The target was a Mor transcription activator domain-containing protein from Vagococcus.

Target sequence: MMKELSSLNEVYQTIAKVTSLDDALRLYQEFKGLTITFPTKLISADYVKQYLKKETQKGQQLSSRELQQLARKFDYSERQMRRFMRDIRQDNTSNRVENNCEGHVIR

Starting minibinder sequence: SPLQERLARFLMRLVRRAAERSTDPERKRALREILRVFKEFHRELGPESAIAGFMQGARAGAEADSVEYAAREFRRKLEERRRMVREAQQ

This is the structural model for those sequences.
């Protein structure tokens, strides 16, 4: 394993190419047995949701074109952006103080 | 998250050590820029954003077989994020 980049999982191959194979192996040893997730999005979903909430509070509805442009800007799919907007609308119609949006908001 | 903070700091240490070991001045310069961007990203935007930006730049660099390209892409991602934050604060 120590001499072939192609045998590594994609994340470790990527890190090995920037630093070294030995560095990628040190990363593996340091975190093996732990549940780690490498973030894939530059901009968090929470930030995007807050941005969309602020934009709709200005009294303007977002058109399909505007939502598409924002999806490209934030590196999210249009479907993900529409889901965020749906969640925002459901939160706006819910009057609960501690509102968790997963499964409990829709009634 | 504490685990993501530990991961970010460990990755920064790996990049620093790779720069120190490099004998190629262009590679050394690129790795120092990657480290500089990582520190700025981490300070301004937290560990999760910094790791995501680093990995996006590293993937671009791996595809181009160029650590210099990785550094430029990582810097570009930071600048895009800075602009988005400034626009959101207006």
């Amino acid at each position: 394993m120590m001499k072939e980049l192609s045998s590594l999982n994609e994340v470790y191959q990527t890190i090995a190419k920037v630093t070294s194979l030995d560095d990628a192996l040190r990363l593996y040893q340091e975190f093996k047995g732990l549940t780690i997730t490498f973030p894939t999005k530059l901009i968090s979903a929470d930030y995007v949701k807050q941005y969309l909430k602020k934009e709709t509070q200005k009294g303007q509805q977002l058109s399909s074109r505007e939502l598409q442009q924002l999806a490209r800007k934030f590196d999210y799919s249009e479907r993900q952006m529409r889901r965020f907007m749906r969640d925002i609308r459901q939160d706006n119609t819910s009057n609960r103080v501690e509102n968790n949006c997963e499964g409990h908001v829709i009634r | 998250s504490p685990l993501q903070e530990r991961l970010a700091r460990f990755l920064m240490r790996l990049v620093r050590r790779a720069a120190e070991r490099s004998t190629d001045p262009e590679r050394k310069r690129a790795l120092r820029e990657i480290l500089r961007v990582f520190k700025e990203f981490h300070r301004e935007l937290g560990p999760e954003s910094a790791i995501a930006g680093f990995m996006q730049g590293a993937r671009a660099g791996a595809e181009a077989d160029s650590v210099e390209y990785a550094a430029r892409e990582f810097r570009r991602k930071l600048e895009e994020r800075r602009r988005m934050v400034r626009e959101a604060q207006q």

All structures and outcomes described here were computed, and none was checked by experiment.

## Mutant 1

Glu48Asn + Gln89Asp was favored by the calculation over the starting binder and became the current lead. In binder helix 3, Asn48 lay against target Pro39, as the glutamate had. At the end of helix 4, Asp89 gave up a faint contact with target Lys54. The gains appeared in helix 1, where binder Leu3, Gln4 and Leu7 settled against target loop residues Leu34, Thr37 and Ile36, respectively. Contacts at the changed positions did not explain the improvement.

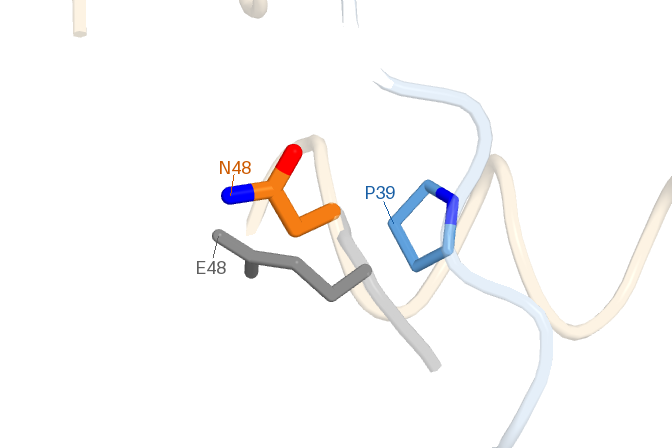
Glu48Asn beside target Pro39, with the old side chain in gray, the new one in orange and the target in blue. The close-ups each come from a single predicted structure, whose polar contacts are dashed; the discussion ignores those that don't recur across predictions.

## Mutant 2

The calculation strongly disfavored Arg21Tyr + Ala58His. In the current lead, Arg21 of helix 1 formed a salt bridge with target Asp23, and Ala58 of helix 3 grazed target Thr14 and Val18. The mutant could not be placed reliably on the target. Histidine may have been too large for the alanine's space, but neither change was tested alone.

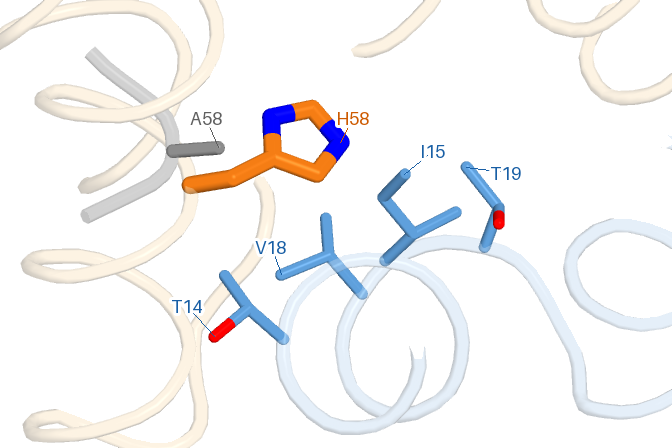
Ala58His with target Thr14, Ile15, Val18 and Thr19.

## Mutant 3

Leu31Ile + Ile51Tyr was disfavored relative to the current lead. Position 31, in binder helix 2, only brushed target Val18 with either side chain. In helix 3, Ile51 had rested on target Phe38 and Pro39, whereas tyrosine kept only Phe38. Helix 1 also lost packing against target Leu27, Ile36 and Thr37, although binder Phe54 reached target Val18. The larger ring may have shifted the fit.

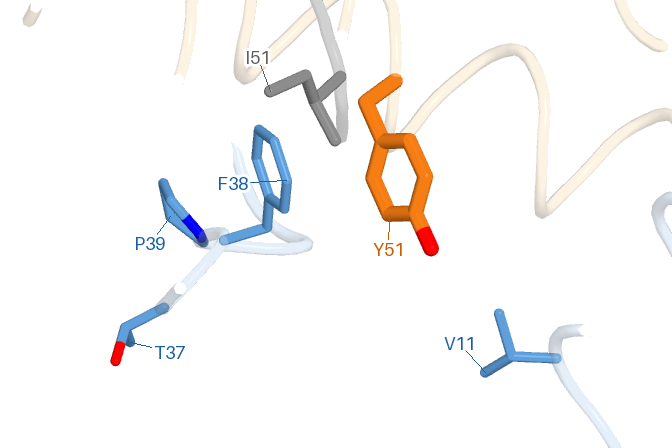
Ile51Tyr among target Val11, Thr37, Phe38 and Pro39.

## Mutant 4

Leu45Phe + Arg81Ala was strongly favored, and both changes were carried into the current lead. Leu45, in binder helix 2, had lacked a steady partner, but phenylalanine reached target Ile43 and Tyr47, a nonpolar surface suited to an aromatic ring. In helix 4, Ala81 kept only a trace of the arginine's contact with target Ile43.

Binder Ser49 gained a hydrogen bond to the backbone of target Ser44, and binder Ala52 met target Thr40. Against target Leu42, binder Glu80 came into contact as Phe41 withdrew. Removing the arginine may have made room for the ring, though the two contributions could not be separated.

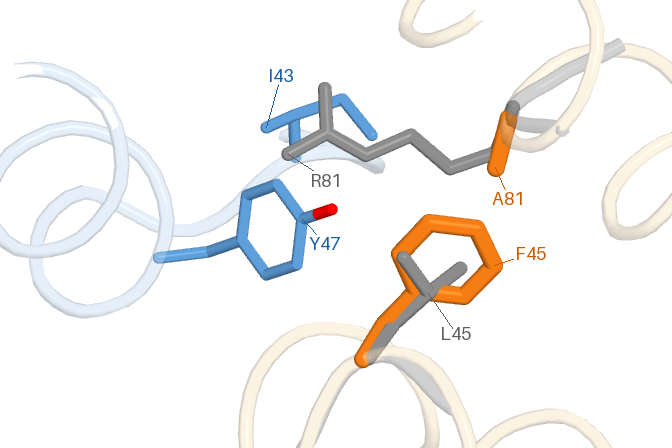
Leu45Phe + Arg81Ala near target Ile43 and Tyr47, with the old binder superposed on the new pose.

## Mutant 5

Against the new lead, Arg6Gln + Ala81Asp was strongly disfavored. Gln6, in binder helix 1, stayed against target Phe31 but lost the salt bridge to target Glu30. Binder Asp81 found no steady partner. Binder Phe45 also left target Ile43 and Tyr47, and binder Gln56 lost its hydrogen bond to target Thr40. Both the missing ion pair and a carboxylate placed near a hydrophobic patch were plausible costs.

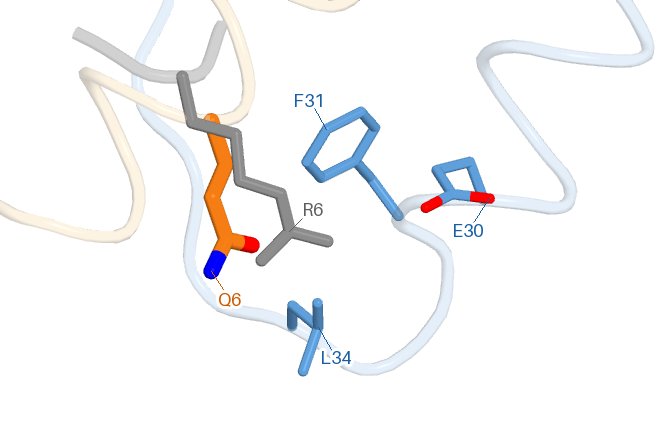
Arg6Gln with target Glu30, Phe31 and Leu34.

## Mutant 6

Asn48Leu + Ala81Trp was also heavily disfavored, and no dependable model of the complex emerged. In the current lead, Asn48 touched target Pro39 and hydrogen-bonded to target Asp46, a bond that a leucine side chain cannot make. Tryptophan added considerable bulk where alanine had skimmed target Ile43. Lost polarity, crowding or both could have been responsible.

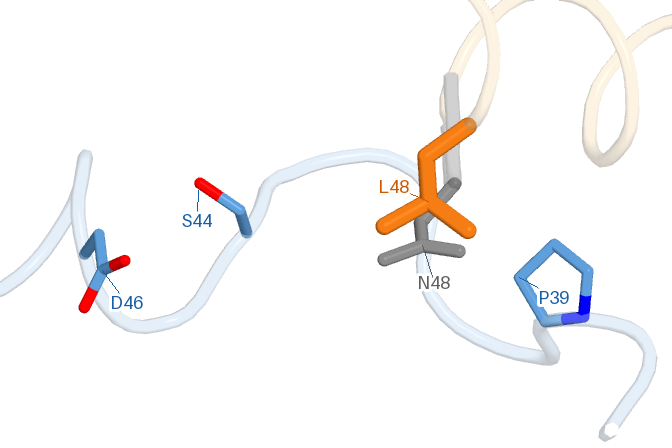
Asn48Leu beside target Pro39, Ser44 and Asp46.

## Mutant 7

The calculation disfavored Arg21Asn + Ala88Glu. Neither new side chain held a steady contact. The salt bridge to target Asp23 disappeared, as did the fit of binder Ala88, in helix 4, against target Tyr51 and Phe74. Hydrogen bonds from binder residues 88 and 89 to Tyr51 went too. A charged glutamate probably suited this aromatic surface poorly, and new contacts with target Val18 and Lys73 did not compensate.

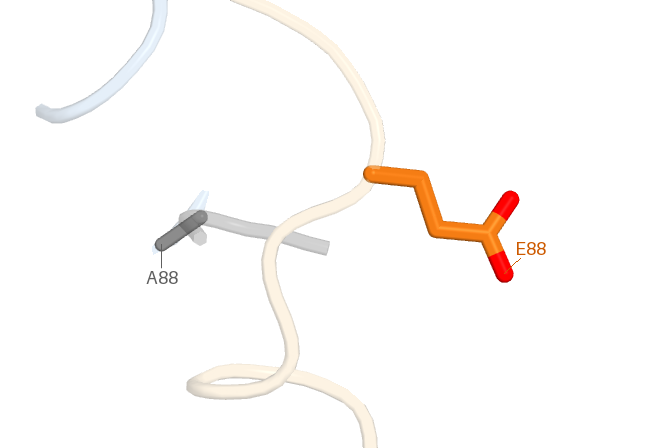
Ala88Glu, with the old binder superposed on the new pose and no target residue near enough to draw.

## Mutant 8

Ser49Leu + Gln56Arg, both in binder helix 3, was disfavored by a wide margin. Ser49 had hydrogen-bonded to the backbone of target Leu42 and Ser44, while leucine merely leaned on Leu42. Arg56 kept the bond to target Thr40 and added a salt bridge to target Asp75. However, binder Phe45 lost target Ile43 and Tyr47, and binder Met84 lost target Phe74. Replacing the small serine may have held the binder away from the target loop.

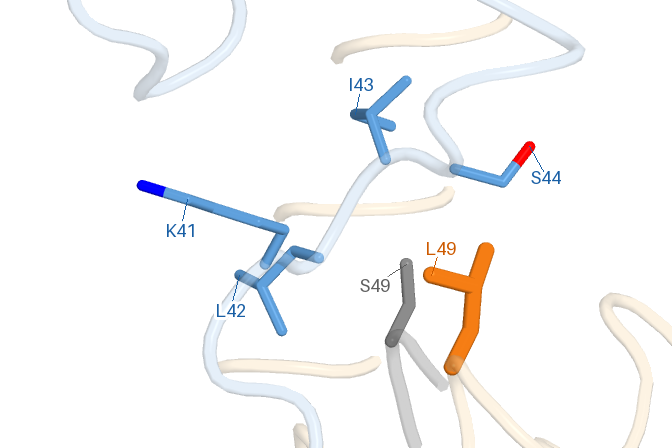
Ser49Leu along target Lys41, Leu42, Ile43 and Ser44.

## Mutant 9

The calculation was essentially indifferent to Arg21Thr + Gln56Glu, so the current lead stood. Binder Thr21 lost the salt bridge to target Asp23, and binder Glu56 no longer engaged target Thr40 or Leu42. Binder Leu14 gained contact with target Arg26. The lost interactions therefore appeared dispensable, at least in this combination.

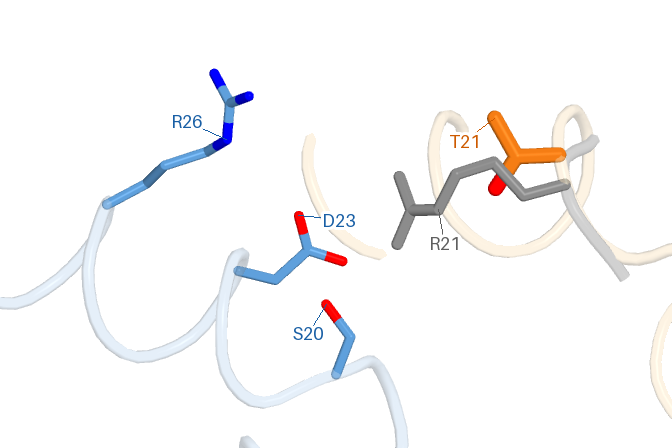
Arg21Thr near target Ser20, Asp23 and Arg26.

## Mutant 10

Glu44Thr + Asp89Val was disfavored. Position 44, in binder helix 2, remained at the fringe of target Tyr47. Binder Asp89 had hydrogen-bonded to target Tyr51 through both backbone and side chain, and valine offered only nonpolar contact. Losing those bonds may have outweighed the relief of removing a negative charge near target Glu55.

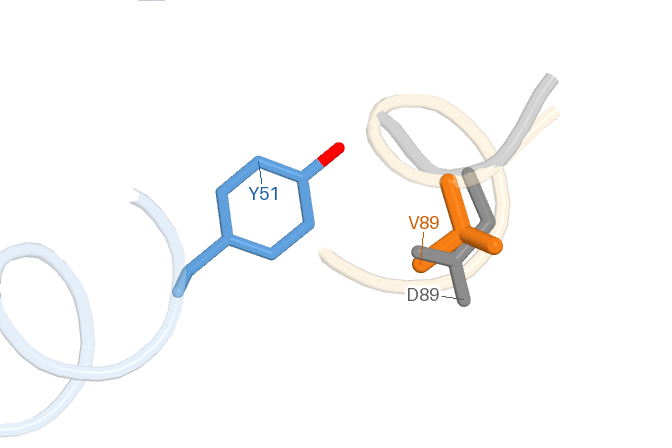
Asp89Val beside target Tyr51.

## Mutant 11

The helix 4 pair Val85Ala + Glu87Lys was likewise disfavored. Binder Ala85 still touched target Tyr47, while binder Lys87 lay on target Tyr51 and paired with target Glu55. The backbone hydrogen bond to target Lys73 passed from binder residue 87 to Arg86. Binder Ala88 and Asp89 lost their backbone bonds to Tyr51, and Ala88 left target Phe74. The rearranged helix end apparently cost more than the new salt bridge returned.

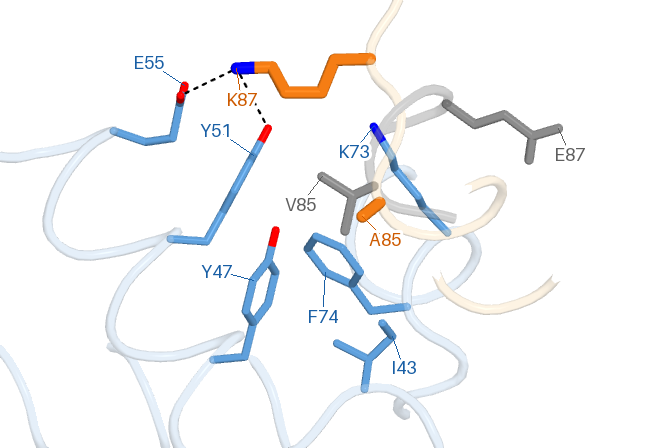
Val85Ala + Glu87Lys with target Ile43, Tyr47, Tyr51, Glu55, Lys73 and Phe74.

## Mutant 12

Arg21Lys + Arg27Lys was neither favored nor disfavored and was not retained. Binder Lys21 formed salt bridges with target Asp22 as well as Asp23. In helix 2, Lys27 kept the hydrogen bond to the backbone of target Thr19 but not that to Val18. Both changes preserved positive charge, and the small gains and losses may have canceled.

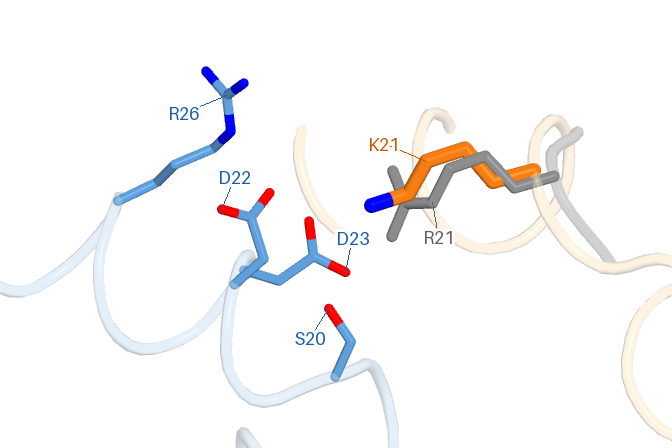
Arg21Lys among target Ser20, Asp22, Asp23 and Arg26.

## Mutant 13

Arg6Lys + Asp89Asn came out about level with the current lead, which was kept. Binder Lys6 preserved the salt bridge to target Glu30 and the contact with target Phe31. Binder Asn89 lost the backbone bond to target Tyr51 but retained the side-chain bond, and it removed the like charge near target Glu55. Each replacement seemed to conserve the chemistry that mattered.

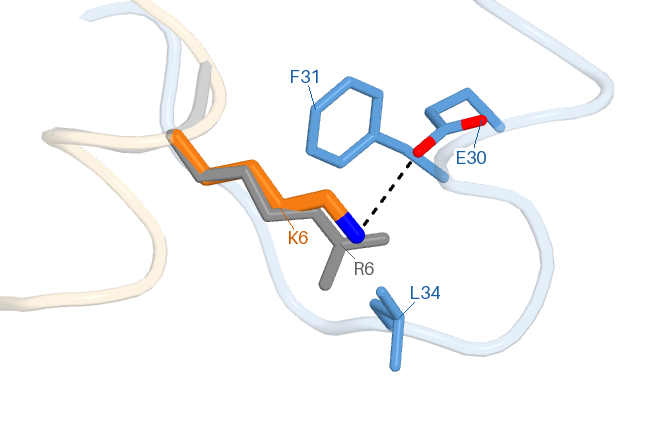
Arg6Lys with target Glu30, Phe31 and Leu34.

## Mutant 14

The calculation disfavored Arg21Tyr + Glu87Tyr. Binder Tyr21 made no lasting contact, and binder Tyr87 lay against target Lys73 in place of the earlier backbone hydrogen bond. The salt bridge to target Asp23 and the backbone bond from binder Asp89 to target Tyr51 were lost, but each loss had been tolerated before. The contacts thus left the cause uncertain.

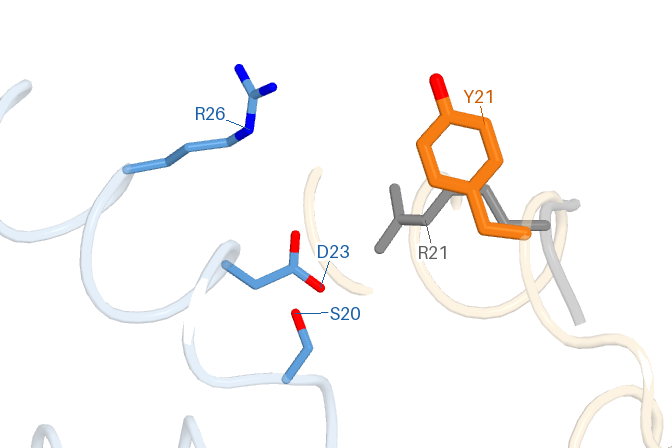
Arg21Tyr near target Ser20, Asp23 and Arg26.

## Mutant 15

Gln4Asn + Leu14Met, in binder helix 1, made little difference to the calculation and was not carried forward. The shorter Asn4 lost the hydrogen bond to the backbone of target Thr37, and binder Leu7 slipped off target Ile36. The flexible Met14 stayed against target Asp23 and also reached target Ile15, a hydrophobic gain that may have offset those losses.

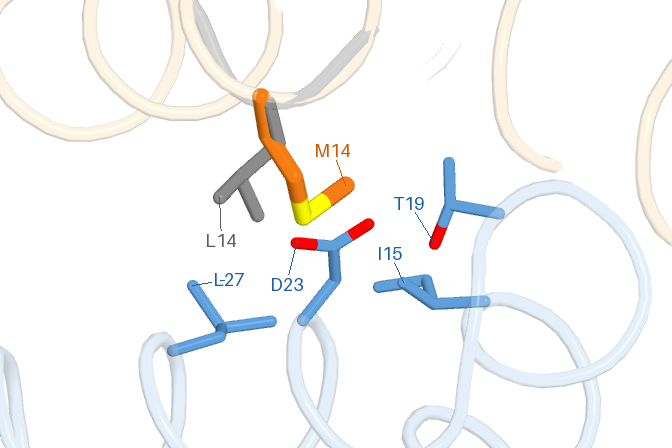
Leu14Met among target Ile15, Thr19, Asp23 and Leu27.

## Mutant 16

No clear preference separated Arg59Ala + Glu87Asn from the current lead, which remained in place. Trimming Arg59, in binder helix 3, removed a salt bridge to target Glu10 and left a glancing contact with target Thr14. Binder Asn87 kept the bond to target Lys73, which came from the binder's backbone. The ion pair seemed to contribute little, as is common where water competes for charges.

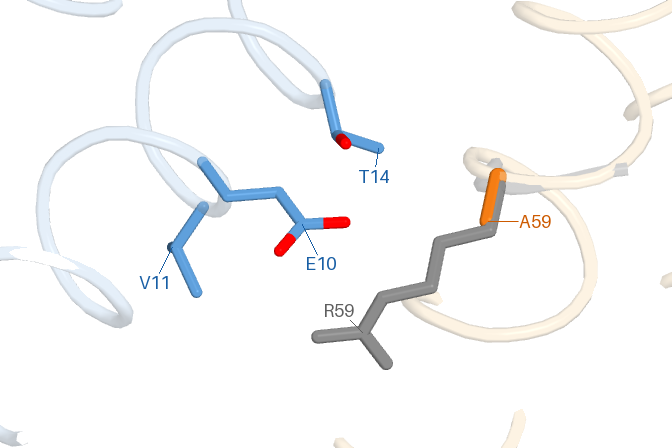
Arg59Ala beside target Glu10, Val11 and Thr14.

## Mutant 17

Gln4Arg + Met55Ala was disfavored by the calculation. Binder Arg4 maintained the hydrogen bond to target Thr37 and touched target Pro39. Met55, in binder helix 3, had spanned target Val11, Thr14, Ile15 and Phe38, whereas alanine reached only Phe38. Binder Phe54 picked up target Ile15, but helix 1 lost contacts with target Leu34 and Ile36. An underfilled hydrophobic site was the likeliest explanation, although Met55Ala was not tested alone.

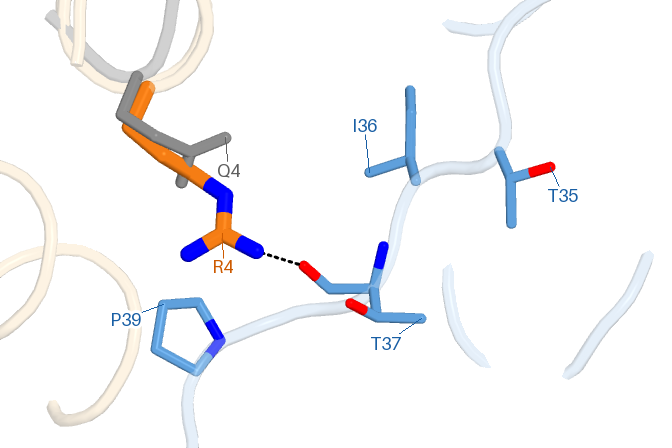
Gln4Arg along target Thr35, Ile36, Thr37 and Pro39.

## What the predictions favored

The best design overall was mutant 4, carrying Leu45Phe + Glu48Asn + Arg81Ala + Gln89Asp. It was strongly favored over the starting binder, and its interface was predicted with confidence.

Final sequence: SPLQERLARFLMRLVRRAAERSTDPERKRALREILRVFKEFHREFGPNSAIAGFMQGARAGAEADSVEYAAREFRRKLEEARRMVREADQ

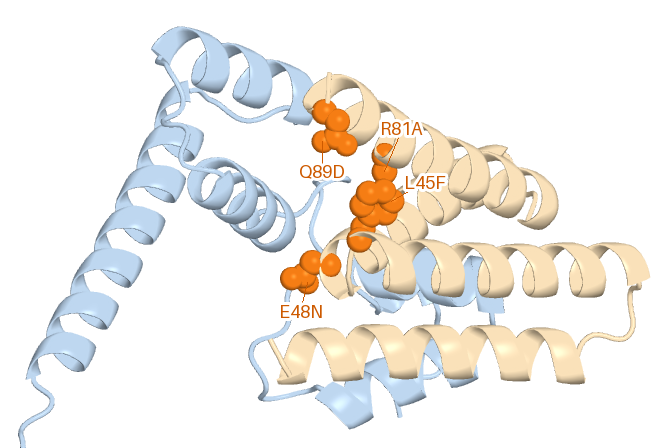
The whole final complex, with the target in pale blue, the binder in pale orange and side chains that differ from the start as orange spheres.

The predictions favored a broad nonpolar interface. Binder Leu3, Leu7 and Phe10 gathered around target Phe31, while binder Ile51 and the long Met55 covered target Phe38. An aromatic ring at binder position 45, paired with a small residue at 81, engaged target Ile43 and Tyr47. Binder Met84 and Ala88 extended this surface to target Phe74.

Compact polar side chains suited binder positions 48, 49 and 89, bonding respectively to target Asp46, the target loop backbone and target Tyr51. A positive residue appeared to suit binder position 6, whereas the salt bridges from positions 21 and 59 could be given up.

Because the changes came in pairs, the cautions for single binder positions remained inferences. The predictions argued against bulk at 49, 51, 58 and 81, negative charge at 81 and 88, nonpolar residues at 48, 49 and 89, and shortening Met55. They also disfavored new salt bridges that came at the expense of established hydrophobic contacts.